An exposed phenylalanine, on a loop near the start of the chain, marked one end of the binding site on this bacterial thiol peroxidase. From there the surface ran across histidine-bearing loops to a short helix.

The target sequence was: MSIERSRIVTFAGNPVTLIGSEIRVGDKAPNFEVLANDLSKVTLEDSKGKVRLISCVPSLDTGVCDAQTRQFNQLASNLGNDVEVLTISVDLPFAQKRWCGAAGIEQAQTLSDHFKMSFGTAYGTYIKEHRLECRAVFVVDENDVVQYVEYVPEITEHPNYEAAIQAIKSFIKVKK

The starting design, a 74-residue minibinder, was: DELFRAYRLLGRAREEVHRRIEAAFAEGDAGWRELIASVRRLGESDPLASSLSDRLLREYAESLEEYREFYRRQ

Co-folded model of the target and the binder:
């Protein structure tokens, strides 16, 4: 049984239904199973011990998804090994691999939720009508506690890049 | 609204993949061929169909062919 949430986000101005519970700051981050470009399984536990920026996008080959992925890839480059950037969408793994090659993306890992919708269900980003992820950003600290959440109200618009970056920087700078 | 409608049709393709992908793994090449064929048929005679949805479905089917090719080489 999955919770359905209405009137949270729109797609090009049209109401859509999100499946899954809302994630809030302070929550224990739910685990998930997604597919890497080589079809191997990746979970939240695989990056335990790092701060994770989870960049959830509807589809990588749209302009805003491309911009979101590039912005967070640049952030990862600037912050080094203490931050893991996970870009999650329902695109097929080989489509994601093709996108990364064309875009020259090396730092961010693209991960497919197409098989189980495991991430979408656990993080409440699953758009029922389209079997798609809404646009969202999460920061999960090294202890699996959620520290930042944004569900973008209109999924064709950009997330708040500055707020996400500041949330990550505050955790990184606390370290020596 | 053309974008919303086209992605709704693509969503039906994602549902079809979700329903059939385990059978495709189990049945091998024949299962993959049938899955890909069913995805290609989704645009036929659908009132939501457009040049955009035709392109999106074609690209999606091509990605499924890459999936099929990967497992055929196993």
């Amino acid at each position: 049984m999955s919770i359905e949430r209405s009137r949270i986000v729109t797609f090009a101005g049209n109401p859509v239904t999100l499946i899954g519970s809302e994630i809030r700051v302070g929550d224990k981050a739910p685990n998930f199973e997604v597919l890497a470009n080589d079809l191997s399984k990746v979970t939240l536990e695989d990056s335990k011990g790092k701060v994770r920026l989870i960049s959830c996008v509807p589809s990588l080959d749209t302009g805003v998804c491309d911009a979101q992925t590039r912005q967070f890839n640049q952030l990862a480059s600037n912050l080094g090994n203490d931050v893991e950037v996970l870009t999650i969408s329902v695109d097929l793994p080989f489509a994601q691999k093709r996108w990364c090659g064309a875009a020259g993306i090396e730092q961010a890992q693209t991960l497919s939720d197409h098989f189980k919708m495991s991430f979408g269900t656990a993080y409440g980003t699953y758009i029922k009508e389209h079997r798609l992820e809404c646009r969202a950003v999460f920061v999960v600290d090294e202890n699996d506690v959620v520290q930042y959440v944004e569900y973008v109200p209109e999924i064709t618009e950009h997330p708040n890049y500055e707020a996400a970056i500041q949330a990550i920087k505050s955790f990184i700078k606390v370290k020596k | 609204d053309e974008l919303f409608r086209a992605y709704r049709l693509l969503g039906r393709a994602r549902e079809e993949v979700h329903r059939r992908i385990e059978a495709a793994f189990a049945e091998g090449d024949a299962g993959w061929r049938e899955l890909i064929a069913s995805v290609r048929r989704l645009g036929e005679s659908d009132p939501l169909a457009s040049s955009l949805s035709d392109r999106l479905l074609r690209e999606y089917a091509e990605s499924l062919e890459e999936y099929r090719e990967f497992y055929r080489r196993q």

Every structure and outcome here reflects a computational prediction of the interface, and none was measured at the bench.

The binder's first helix lay along that phenylalanine, Phe11, and the target's His130, Arg131 and Phe115. Its third helix covered target Leu39, Leu92, Phe94 and Arg98. Each variant was made from the best design so far, which I call the parent sequence.

The variant combining L3P, R14Y and Y60L was predicted to bind far worse. It had no reliable placement on the target. In the parent sequence, Leu3 had touched target Phe11, Arg14 had hydrogen-bonded to the backbone of target His130 and Arg131, and Tyr60 had rested on target Leu92. With all three changed, none could be singled out.

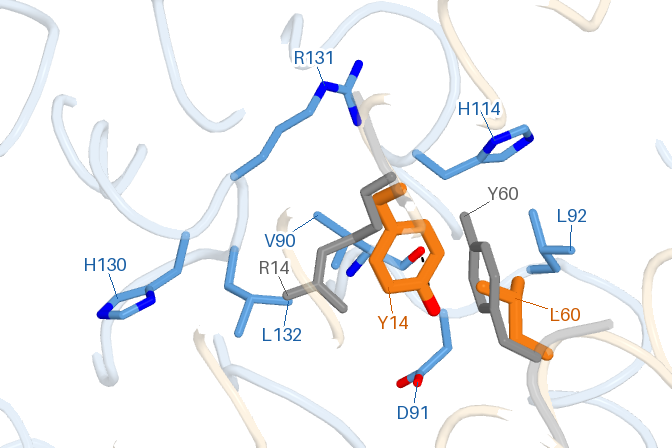
R14Y and Y60L near target Leu92, His130 and Arg131, with old side chains in gray, new ones in orange and target residues in blue. Dashes in these pictures mark polar contacts in a single prediction; only those that persist from model to model count as bonds in the text.

Y7S, in the first helix, was modelled as an affinity-enhancing change and joined the parent sequence. The tyrosine had leaned on target Phe11, whereas the serine hydrogen-bonded to target His130. A few contacts lapsed elsewhere, but binder Arg14 reached target His114 and Leu132, so a small polar side chain perhaps let the helix settle more comfortably.

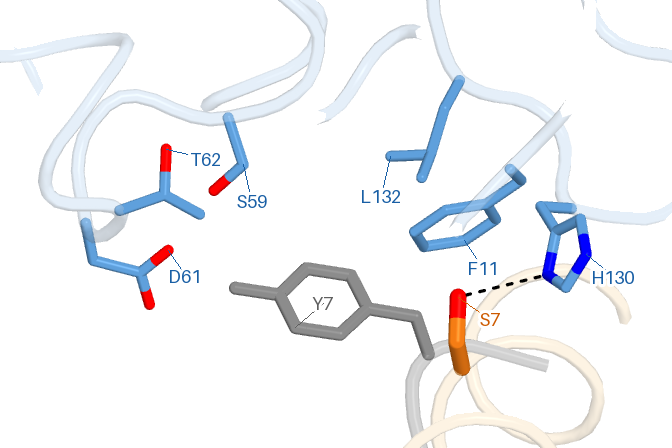
Y7S beside target Phe11, His130 and Leu132.

With E15D, Y60M and E62G in place, the binder fell far short of the parent sequence in the prediction. No credible complex emerged. Glu15 had formed a salt bridge with target Arg131, and Tyr60 had touched target Leu92 and hydrogen-bonded to His114. Glu62 had no consistent partner, though glycine there may have loosened the third helix.

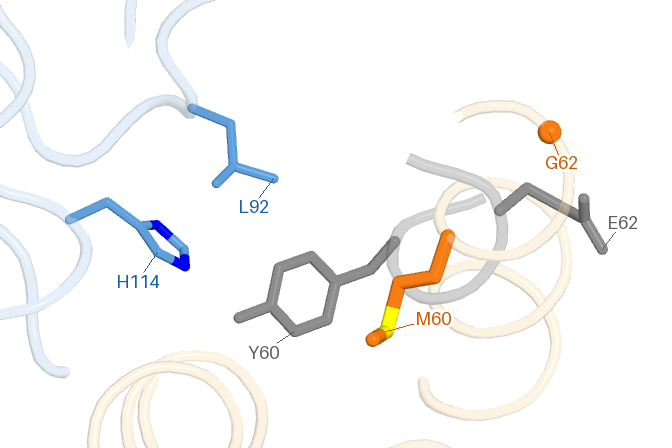
Y60M and E62G laid onto the parent's pose, near target Leu92 and His114.

F4Y was predicted to be about neutral for binding and was not kept. Either ring lay against target Phe11, Asn14 and His130, so the added hydroxyl apparently offered little at this end of the first helix.

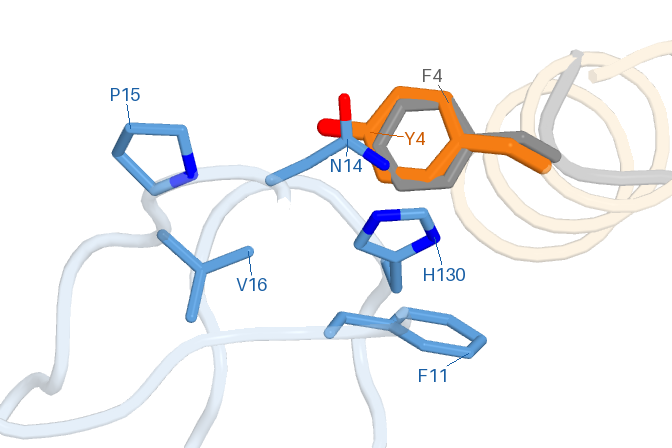
F4Y among target Phe11, Asn14 and His130.

With Y60N, the modelled association deteriorated sharply, leaving no dependable pose. Asparagine can form hydrogen bonds, but it was probably too short to replace a tyrosine that both covered target Leu92 and bonded to target His114.

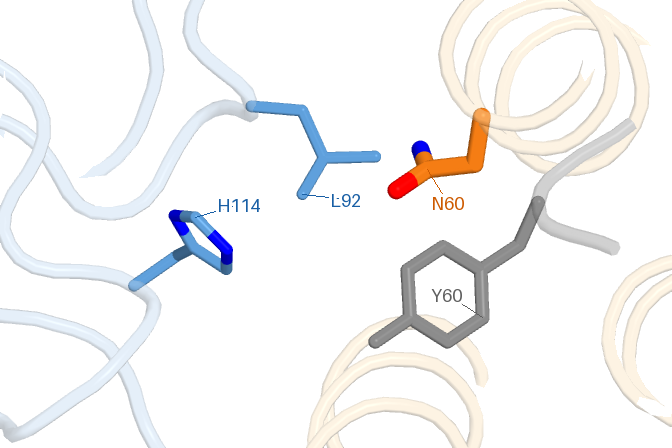
Y60N beside target Leu92 and His114.

In silico, H18V raised affinity, and it was carried forward. The histidine, midway along the first helix, had hydrogen-bonded to target Arg131; valine instead settled against target Phe115, plausibly a good match for a compact nonpolar side chain. Binder Leu3 and Ser7 also picked up target Phe11, and binder Arg8 gained a backbone hydrogen bond to target His130.

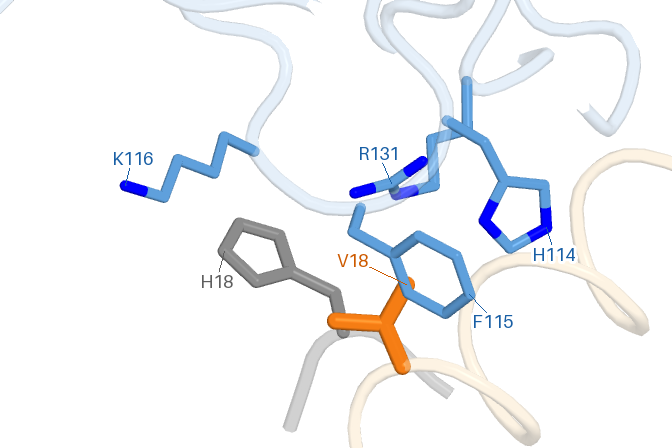
H18V near target His114, Phe115 and Arg131.

The variant carrying L3K, E59K and Y60V was expected to bind far worse. It could not be placed with confidence. Glu59 had sat near the like-charged target Asp61, so lysine was chemically reasonable there. Removing Leu3 from target Phe11 and Tyr60 from target Leu92 and His114 may have outweighed any benefit, and Y60N made the tyrosine the leading suspect.

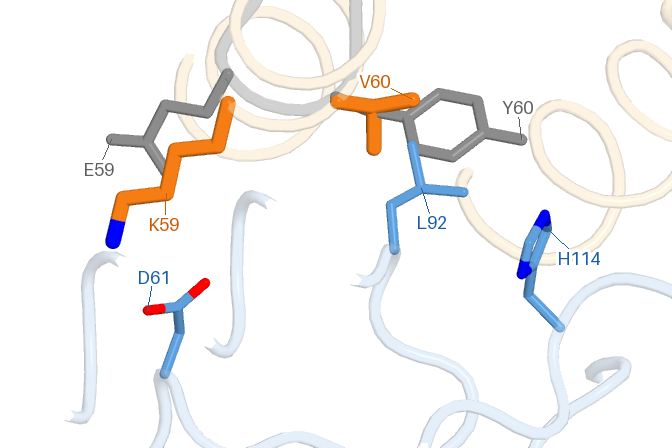
E59K and Y60V near target Asp61, Leu92 and His114.

Together, D1G, R14M and E66H were computed to be an affinity-reducing change. Met14 kept the arginine's contacts with target Val90, His114 and Arg131 but lost its hydrogen bonds to the target backbone. His66 stayed on target Phe94 without the glutamate's salt bridge to Arg98, while residue 1 only grazed the target either way. Either polar loss could have contributed.

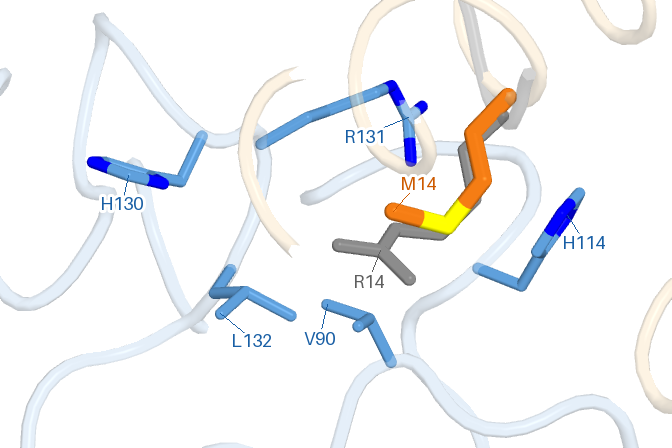
R14M among target Val90, His114, His130 and Arg131.

With L3F, F4Y and S63Q, the binder was predicted to outperform the parent sequence, and all three were kept. Phe3 and Tyr4 retained their predecessors' contacts around target Phe11. Gln63 gave up the serine's hydrogen bond to target Arg98 and merely brushed the surface, but binder Tyr67 gained contact with target Leu92 and Phe94, including a hydrogen bond to the latter's backbone. That adjustment may have helped, although no single mutation could be credited.

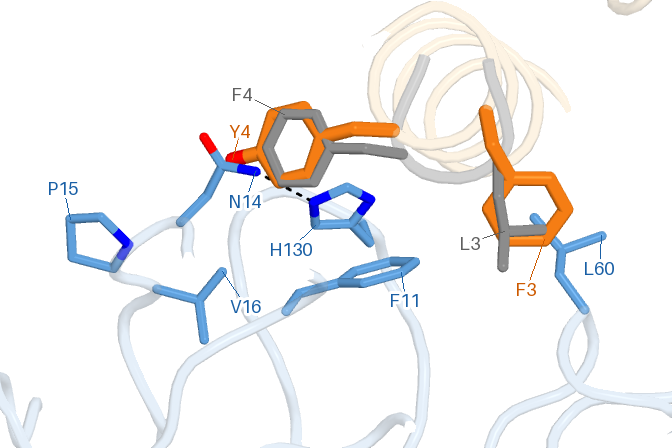
L3F and F4Y near target Phe11, Asn14 and His130.

Applied to this binder, R14L was predicted to be severely detrimental. The complex lost any well-defined arrangement. Leucine, like methionine, could not reproduce the arginine's hydrogen bonds to the backbone of target His130 and Arg131, suggesting that nonpolar bulk was not enough here.

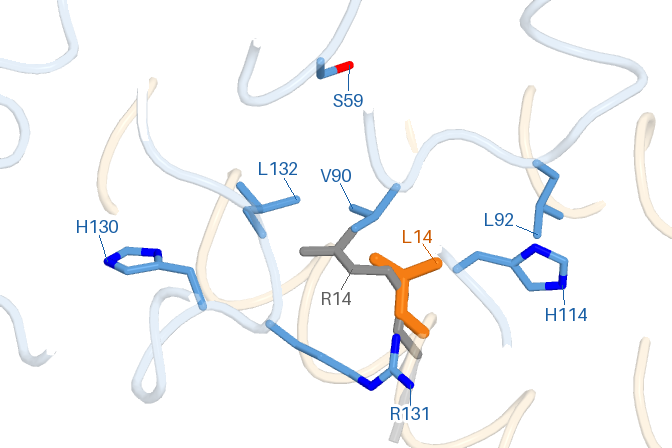
R14L among target Val90, His114, His130 and Arg131.

With E15D alone, the computed association weakened greatly. The glutamate had lain against target Arg131; the shorter aspartate kept that contact and even formed a salt bridge with it. The contacts did not explain this result.

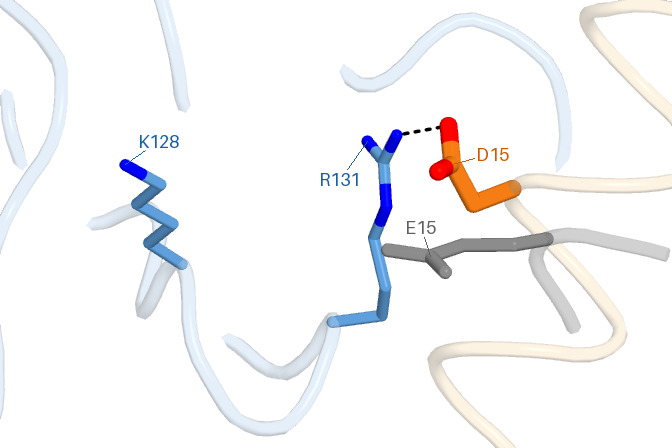
E15D beside target Lys128 and Arg131.

In silico, E66Q lowered affinity by a wide margin. The salt bridge from the third helix to target Arg98 became a hydrogen bond, and neighbouring binder Tyr67 lost its hold on target Leu92 and the Phe94 backbone. Since glutamine is nearly the same size as glutamate, the missing charge was the likely cause.

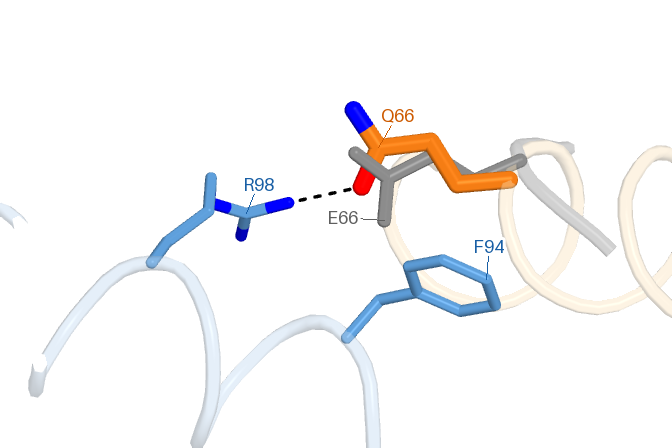
E66Q beside target Phe94 and Arg98.

The S7I variant bound far worse, according to the model. Isoleucine kept contact with target Phe11 and reached target Ser59 and Leu132, but forfeited the hydrogen bond to His130. As with the original tyrosine, extra bulk seemed a poor substitute for the serine's well-placed hydroxyl.

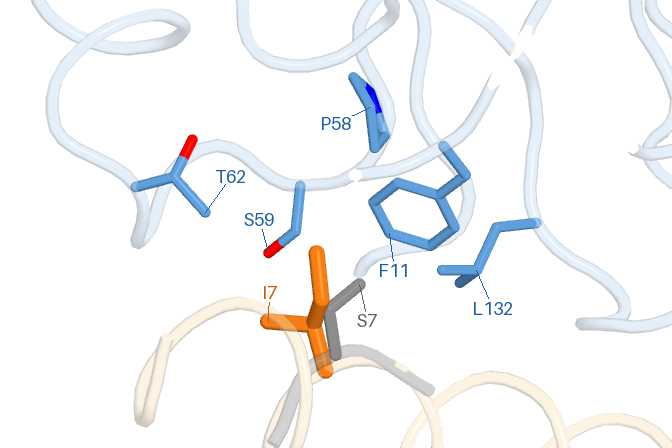
S7I near target Phe11, Ser59 and Leu132, with the old binder laid onto the new pose.

Y4G, S7Y and F70H together were modelled as a strongly affinity-reducing change. Gly4 left target Phe11 and Asn14 and scarcely reached His130, while Tyr7 lacked the serine's hydrogen bond to that histidine. His70 still lay on target Leu39 and Phe94. The first-helix losses looked the likelier cause, though a more polar ring at 70 may also have hurt.

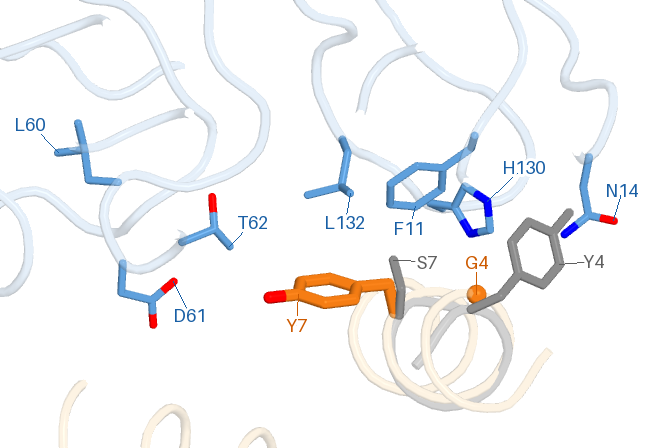
Y4G and S7Y near target Phe11, Asn14, His130 and Leu132.

With S7A, G11Y and I21F in place, the binder was predicted to underperform the parent sequence by far. No trustworthy pose remained. Alanine removed the hydroxyl that had bonded to target His130, tyrosine added bulk where Gly11 had skimmed target His130 and Arg131, and phenylalanine replaced an isoleucine resting on target Phe115. Crowding was plausible, but the effects could not be separated.

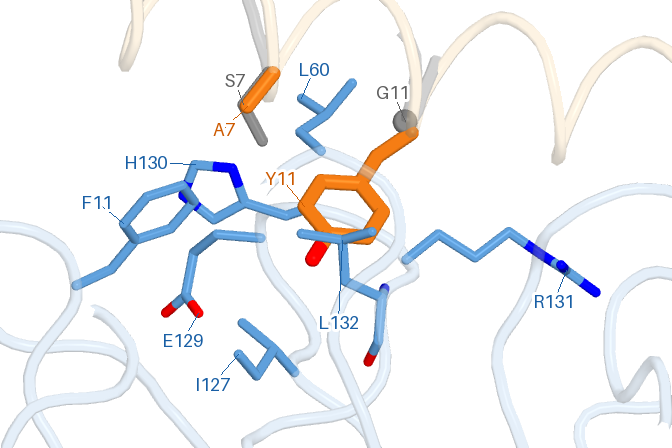
S7A and G11Y laid onto the parent's pose, near target Phe11, His130 and Arg131.

The best design therefore carried L3F, F4Y, Y7S, H18V and S63Q. It was predicted to bind far better than the start, with a confidently modelled interface.

Its sequence was: DEFYRASRLLGRAREEVVRRIEAAFAEGDAGWRELIASVRRLGESDPLASSLSDRLLREYAEQLEEYREFYRRQ

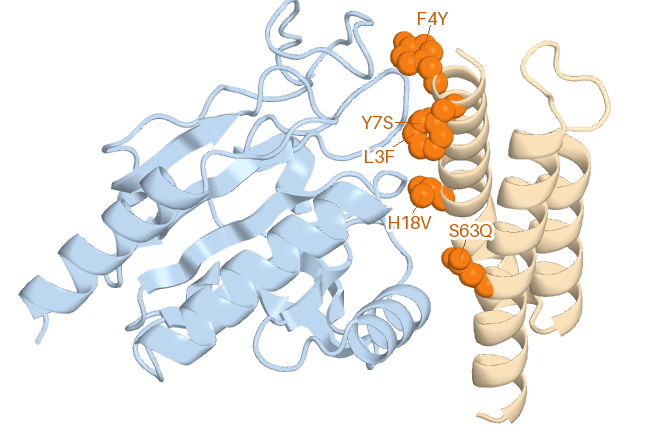
The whole final complex, with the target in pale blue, the binder in pale orange and side chains that differ from the start as orange spheres.

Along the binder's first helix, the predictions favored serine at 7 to hydrogen-bond to target His130, arginine at 14 to engage the backbone of that loop, and glutamate over aspartate at 15. Nonpolar contacts flanked this polar centre. Aromatic rings at 3 and 4 covered target Phe11, with phenylalanine and tyrosine about equal at 4, while valine at 18 and isoleucine at 21 met target Phe115.

On the third helix, they favored tyrosine at 60 against target Leu92 and His114, and a negative charge at 66 opposite target Arg98. Binder Leu64, Tyr67 and Phe70 covered the hydrophobic patch of target Leu39, Leu92, Pro93 and Phe94, although none was varied alone. The changes to avoid, on these predictions, were bulk at 7, a nonpolar residue at 14, a shorter acid at 15, loss of the tyrosine at 60 and neutralization of 66, even when the replacement appeared to add contacts.